The target is a Nitrosopumilus output domain-containing protein.

Target sequence: MVENKGIPSSQELVAIAIEDALNEMGDPTLEIVSNRLFQEYRCSLLDCADHPDYLANVLKEIFGYAHIAIVEKIRNNLGEFAYEEPVEEFVRVLSK

Starting antibody Fv, numbered sequentially along each chain: VH: QVQLVQSGAEVKKPGASVKVSCKAFGYTFTDSFIHWVRQAPGQGLEWVGWISPKSGKTNYAQKFQGRVTMTRDTSISTAYMELSRLRSDDTAVYYCARYLLGMMAYDIWGQGTMVTVSS VL: DIQMTQSPSSVSASVGDRVTIACRASESIVFLLNWYQQRPGKAPQLLIYAAYFLHSGVPSRFSGSGSGTDFTLTINSLQPEDFATYYCQQGLMNNSTFGGGTKLEIK

Folding the sequences together gives this model.
């Protein structure tokens, strides 16, 4: 769903992929993750394109082993963009 | 010890409502989700919905949308499920269960509440 | 919604046997698949979460495997207390769904 001016930035693509993955997990998970990111790192989901390590830490803290499945869903939501910079670097770091 | 204790069995007539309670012991009630699952006699498990005790937010299975209301009272660590406009095929055992995001599973179940709907 | 298909619907087996139960999701759930045991007249109890991990107190004769859409519960050396109904469940919160169940009966 695109509600803006057409071609999204890499930050917008990453944020949408994260939001979609978390919404697939259940309604409150997006809010829970967003609040923890802000509390711990003062970061938004848009900022996560530049800070995949912050997102990885928050997902591990909240979901334990299931964080691996969430990362796979994010990568799948990015589709072909996961293989193009700067999104490829985001995916590589998030997957560590 | 961690447990969920539910209210007792109910017998209702078609068209009535029932409200089942689920009291949490031994953990911080607002740190997890409460799901409701029912089981008709001799049948499998059917998800009804969930509530977040922290926020009060709910999500209901489409089959129950418009007939079910889930609430909670955090001061007494208790979740509630109310089902209205009962019909005979609502006869079932209703379970509450704790859902942990860290496991993504139901790790503790209440003992169940039998709700019988008969003329 | 993700449909969970469980097979077989019932199994007759003897103490000491090895039993496998299959569960298939209509779309990938990666490994977010749980197994529950329900003894007659009792609430379900968690056996395995995230396809592989035994819940506290579950005997090691139970094991889980699979990923994506196809999952298996295995009971090695069946014991008398294992005669129960087993349910798989996809662990996502949205429209959580259970398999139809597999009743394990004594032969």

All structures and binding effects here are computed rather than measured, and may be mistaken.

Problem: The starting Fv is the first template, the design to beat. VH F33 rests on target P28 and I32, while VL M93 touches target M25 and shares a backbone hydrogen bond with it. What do VH F33I and VL M93L do together?

Solution: Computed binding goes down, so the template stays. The mutant cannot be placed reliably on the target, and neither swap can be blamed individually.

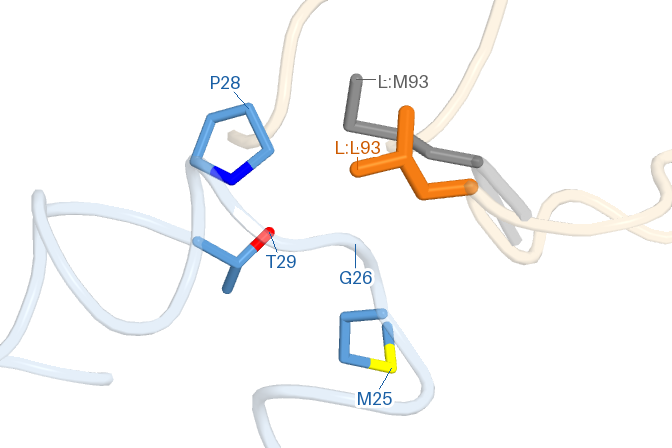
VL M93L near target M25, G26, P28 and T29, with the old side chain gray, the new one orange and target residues blue. Dashes in these pictures mark polar contacts in a single prediction; only those that persist from model to model count as bonds in the text.

Problem: VL L32 lies against target A66 and A69. How does VL L32F fare?

Solution: The calculation disfavors it, and the leucine stays. No dependable pose emerges, but a phenyl ring may be too bulky for this close approach to the helix.

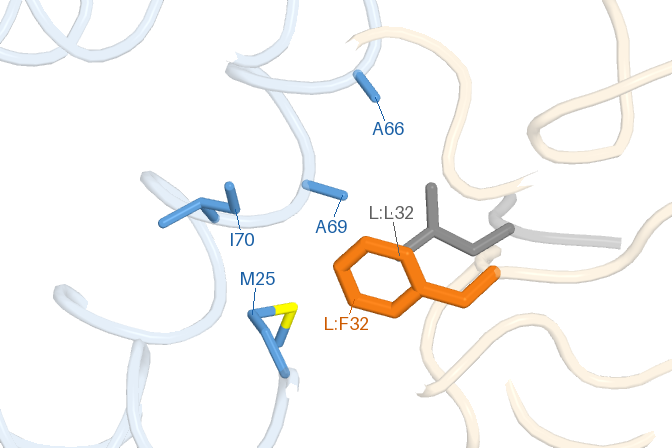
VL L32F beside target M25, A66, A69 and I70.

Problem: VH W50, in CDR-H2, covers target P28. What follows from VH W50R?

Solution: Computed binding falls, and the swap is dropped. The arginine's placement is uncertain. Aromatic faces pack well on proline, so a flexible, charged chain is plausibly a poor substitute.

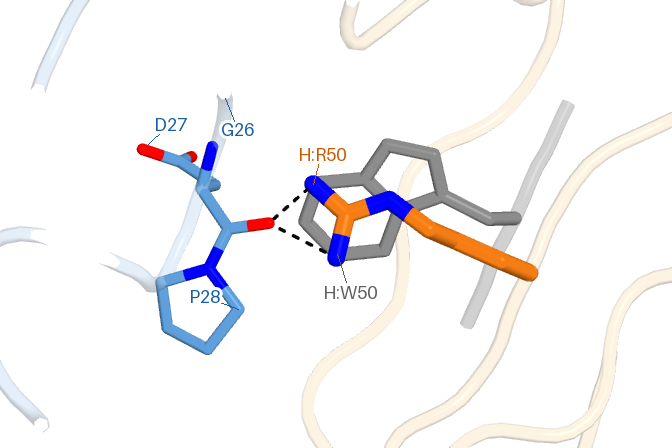
VH W50R beside target G26, D27 and P28.

Problem: VH S52 has no consistent contact with the target, and VL F53 touches target Y65. What happens with VH S52Y plus VL F53H?

Solution: Computed binding goes up, and both swaps enter the template. VH Y52 reaches target P28 and I32, while VL H53 remains against target Y65. The tyrosine's added nonpolar packing is a likely reason, although the pair does not separate the two contributions.

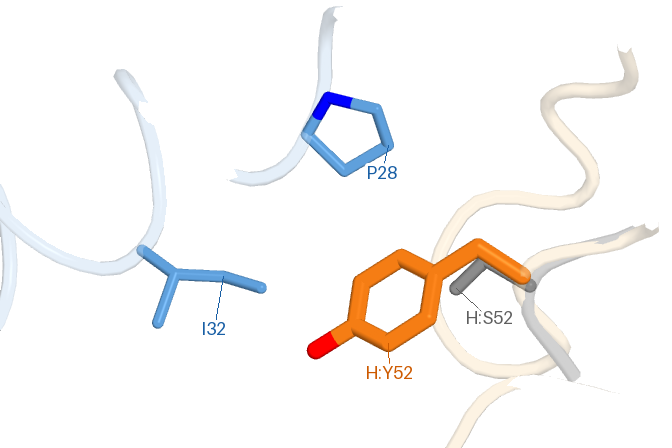
VH S52Y beside target P28 and I32.

Problem: In this template, VL L32 still meets target A66 and A69. What does VL L32F do here?

Solution: It is strongly disfavored by the calculation and left out. Again there is no trustworthy pose. Seeing a loss in both backgrounds suggests a local limit on size or shape.

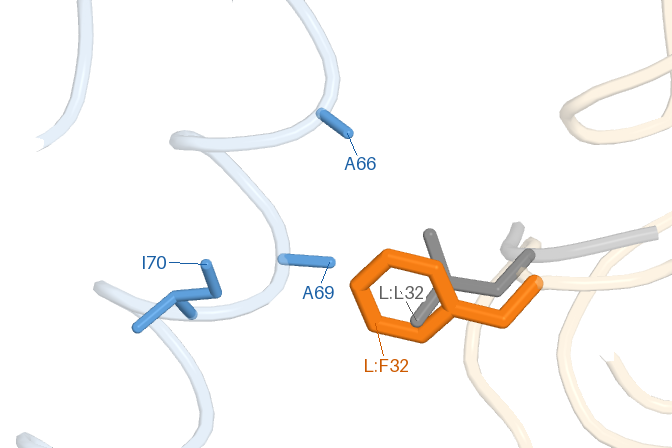
VL L32F beside target A66, A69 and I70.

Problem: VH K57 lies along target D27 and P28. How does VH K57T compare?

Solution: The calculation favors this mutant, which becomes the template. VH T57 keeps only the contact with target P28. Elsewhere, VH W50 gains target G26, VH M104 gains target F63, and VL F31 gains target A66. The shorter side chain may let the Fv settle closer, outweighing any attraction between lysine and aspartate.

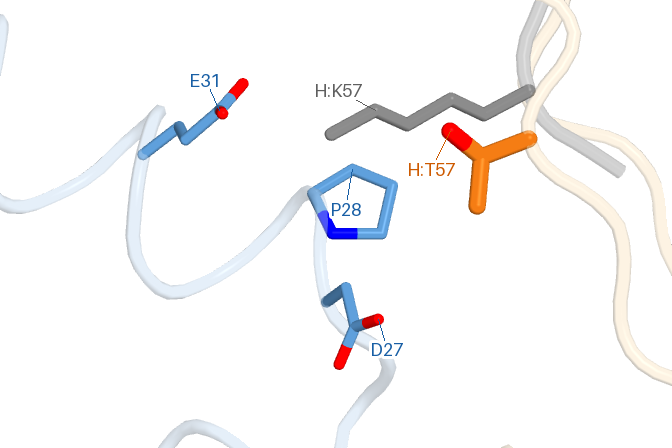
VH K57T beside target D27, P28 and E31.

Problem: VH M104, in CDR-H3, nestles among target M25, F63, A66 and I70, and VL L92 touches target K73. What is the effect of VH M104F with VL L92Y?

Solution: Computed binding drops sharply, and neither swap is kept. The bound arrangement is unclear. A rigid ring may not fit where methionine can bend, but the tyrosine could also be responsible.

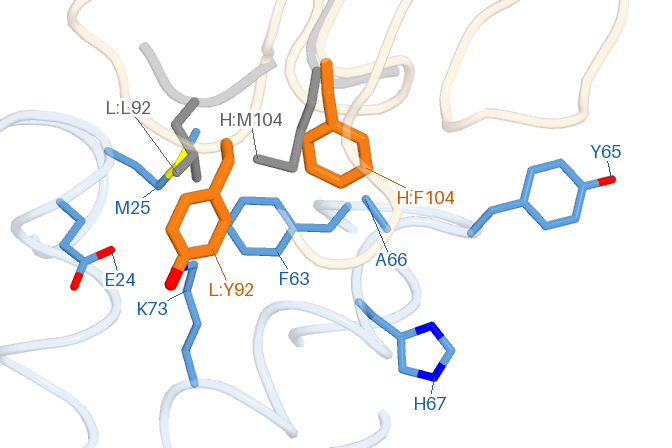
VH M104F and VL L92Y laid onto the template's pose, near target M25, F63, A66 and K73.

Problem: VL F31, in CDR-L1, spreads over target Y65, A66, I68 and A69. What does VL F31N do?

Solution: Computed binding rises greatly, and the swap joins the template. VL N31 still touches target I68 and now hydrogen-bonds to the backbone of target Y65. A well-placed polar bond appears to be worth more here than the ring's broader coverage.

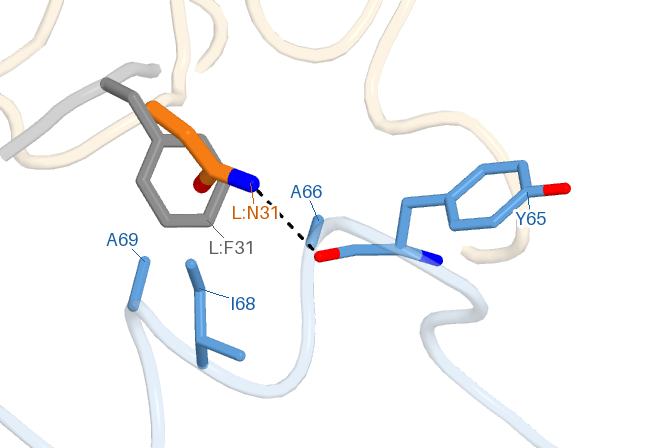
VL F31N beside target Y65, A66, I68 and A69.

Problem: VH G102 forms a backbone-to-backbone hydrogen bond with target I62. How does VH G102F fare?

Solution: Computed binding is about the same, so the glycine stays. The hydrogen bond persists, and the ring adds contacts with target E61 and G64 that apparently bring little net benefit.

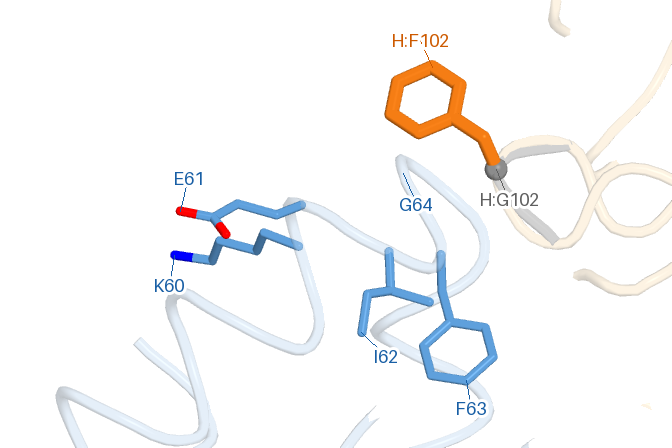
VH G102F beside target K60 through G64.

Problem: VH Y52 rests on target P28 and I32, and VH L101 on target I62 and F63. What comes of combining VH Y52T and VH L101F?

Solution: The pair is heavily disfavored by the calculation, and the template stands. VH F101 adds target T29 and I32 to the leucine's partners, but VH T52 only grazes target P28. VH W50 loses target G26, VH T57 loses target P28, and VL N31 loses target I68. Removing one ring, adding the other, or both may unsettle the wider fit.

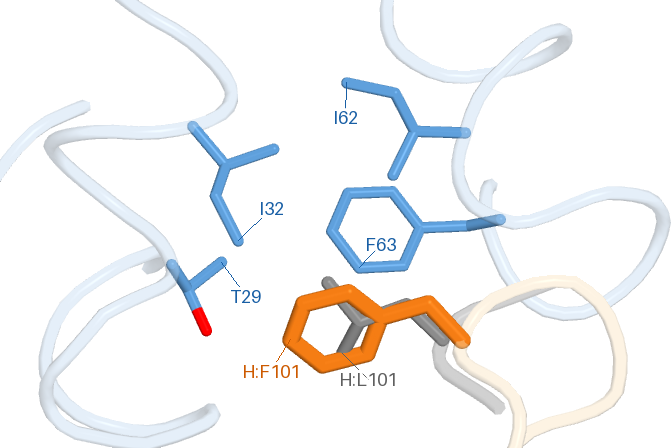
VH L101F beside target T29, I32, I62 and F63.

Problem: With VH L101 against target I62 and F63, what does VH L101E do alone?

Solution: Computed binding goes far down, so the leucine is retained. VH E101 hydrogen-bonds to target T29 and touches target F63, but leaves target I62. The bond probably cannot repay the cost of putting a charge in this greasy patch.

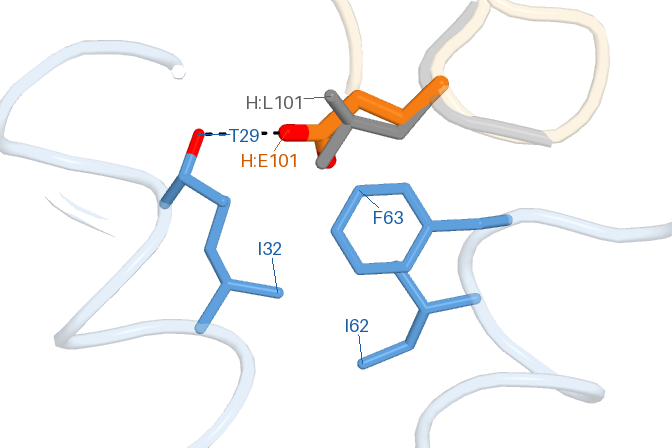
VH L101E beside target T29, I32, I62 and F63.

Problem: VH Y52 covers target P28 and I32, while VL A50 sits against target Y65. How do VH Y52M and VL A50F fare together?

Solution: The calculation strongly disfavors the mutant, and both swaps are discarded. Without a reliable pose, lost aromatic packing in VH and crowding at target Y65 both remain possible causes.

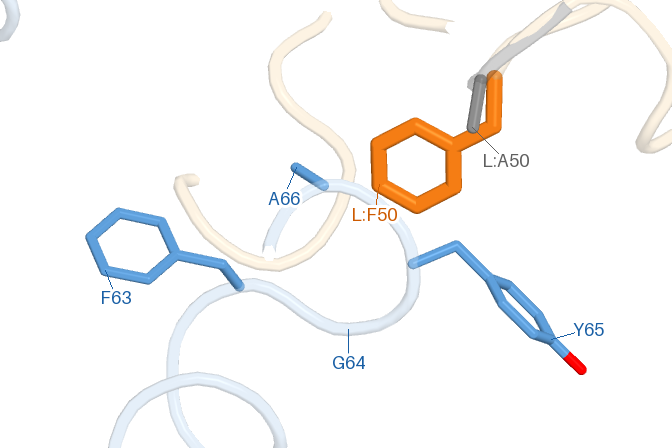
VL A50F beside target F63, G64, Y65 and A66.

Problem: VL N94, in CDR-L3, only brushes target N23, E24 and G26. What follows from VL N94E?

Solution: Computed binding hardly moves, and the template is unchanged. VL E94 lies against target E24 and hydrogen-bonds to the backbone of target G26. Repulsion between the glutamates may offset the new bond.

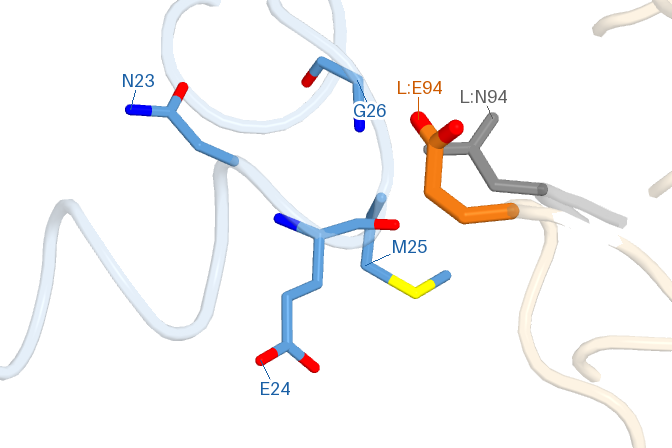
VL N94E beside target N23, E24, M25 and G26.

Problem: VH G102 holds target I62 through their backbones. What happens with a branched side chain, in VH G102I?

Solution: The calculation shows no clear preference, so the glycine remains. The hydrogen bond survives, as with phenylalanine, suggesting that the main chain matters most here.

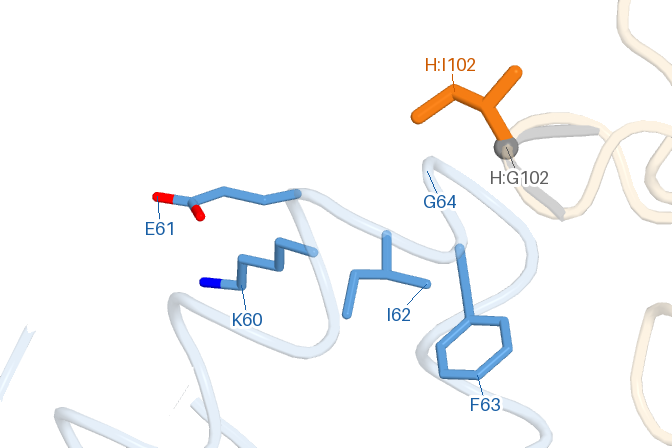
VH G102I beside target K60 through G64.

Problem: VH F33 touches target P28, and VH W50 spans target G26 and P28. What do VH F33I and VH W50K do together?

Solution: Computed binding declines, and neither swap is adopted. VH K50 hydrogen-bonds to the backbone of target D27, but VH I33 scarcely reaches target P28, and VH T57 loses it. Stripping aromatic cover from the proline is the likely cost, with each swap's share unknown.

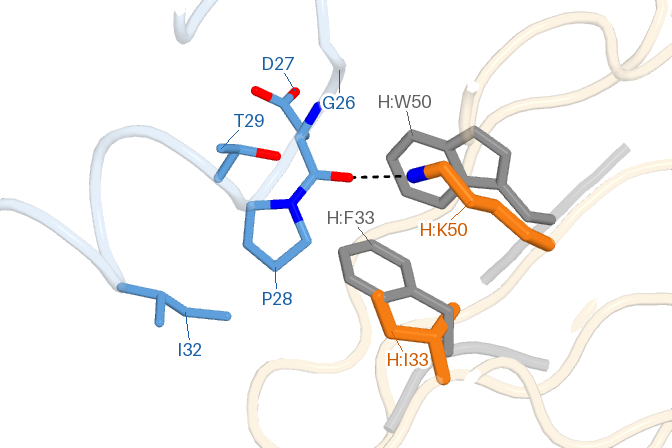
VH W50K and VH F33I near target G26, D27, P28, T29 and I32.

Problem: VH W50 lies over target G26 and P28. How does the nonpolar swap VH W50I compare?

Solution: Computed binding falls steeply, and the tryptophan stays. VH I50 makes no lasting target contact. Although VH F33 gains target I32, VH T57 loses target P28 and VL V30 loses target I68. Together with the arginine and lysine mutants, this suggests that the site needs tryptophan's broad face.

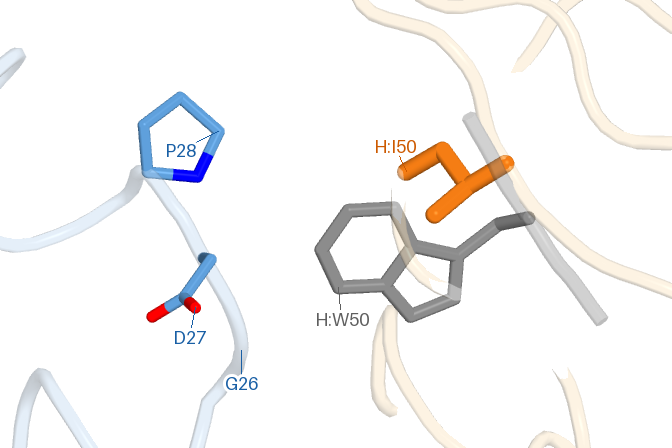
VH W50I beside target G26, D27 and P28.

The best design carries VH S52Y, VH K57T, VL F31N and VL F53H. The calculation favors it far above the start and models its interface with confidence.

Final sequence: VH: QVQLVQSGAEVKKPGASVKVSCKAFGYTFTDSFIHWVRQAPGQGLEWVGWIYPKSGTTNYAQKFQGRVTMTRDTSISTAYMELSRLRSDDTAVYYCARYLLGMMAYDIWGQGTMVTVSS VL: DIQMTQSPSSVSASVGDRVTIACRASESIVNLLNWYQQRPGKAPQLLIYAAYHLHSGVPSRFSGSGSGTDFTLTINSLQPEDFATYYCQQGLMNNSTFGGGTKLEIK

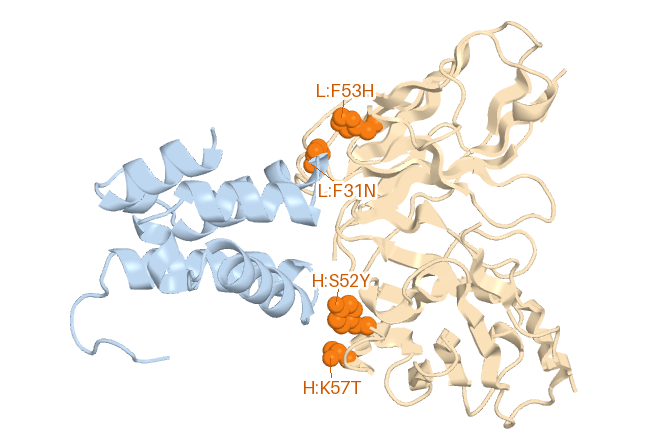
The final complex, with the target pale blue, the binder pale orange and side chains that differ from the start as orange spheres.

The predictions favor aromatic side chains around target P28 and I32: VH W50 most clearly, along with VH F33 and VH Y52, and a short threonine at VH 57. The patch of target M25, I62, F63 and A66 suits nonpolar, nonaromatic VH L101 and VH M104, with VL L92 and VL M93 also covering target M25. Along target Y65 to A69, they favor a backbone-bonding asparagine at VL 31 and leucine at VL 32, while VL Y49, A50 and H53 surround target Y65.

The calculation argues against arginine or isoleucine at VH 50, a negative charge at VH 101 and phenylalanine at VL 32. Rings at VH 101, VH 104, VL 50 and VL 92 are also suspect, though tested only in paired swaps. Extra contacts from VH 102 or VL 94 bring no clear predicted gain.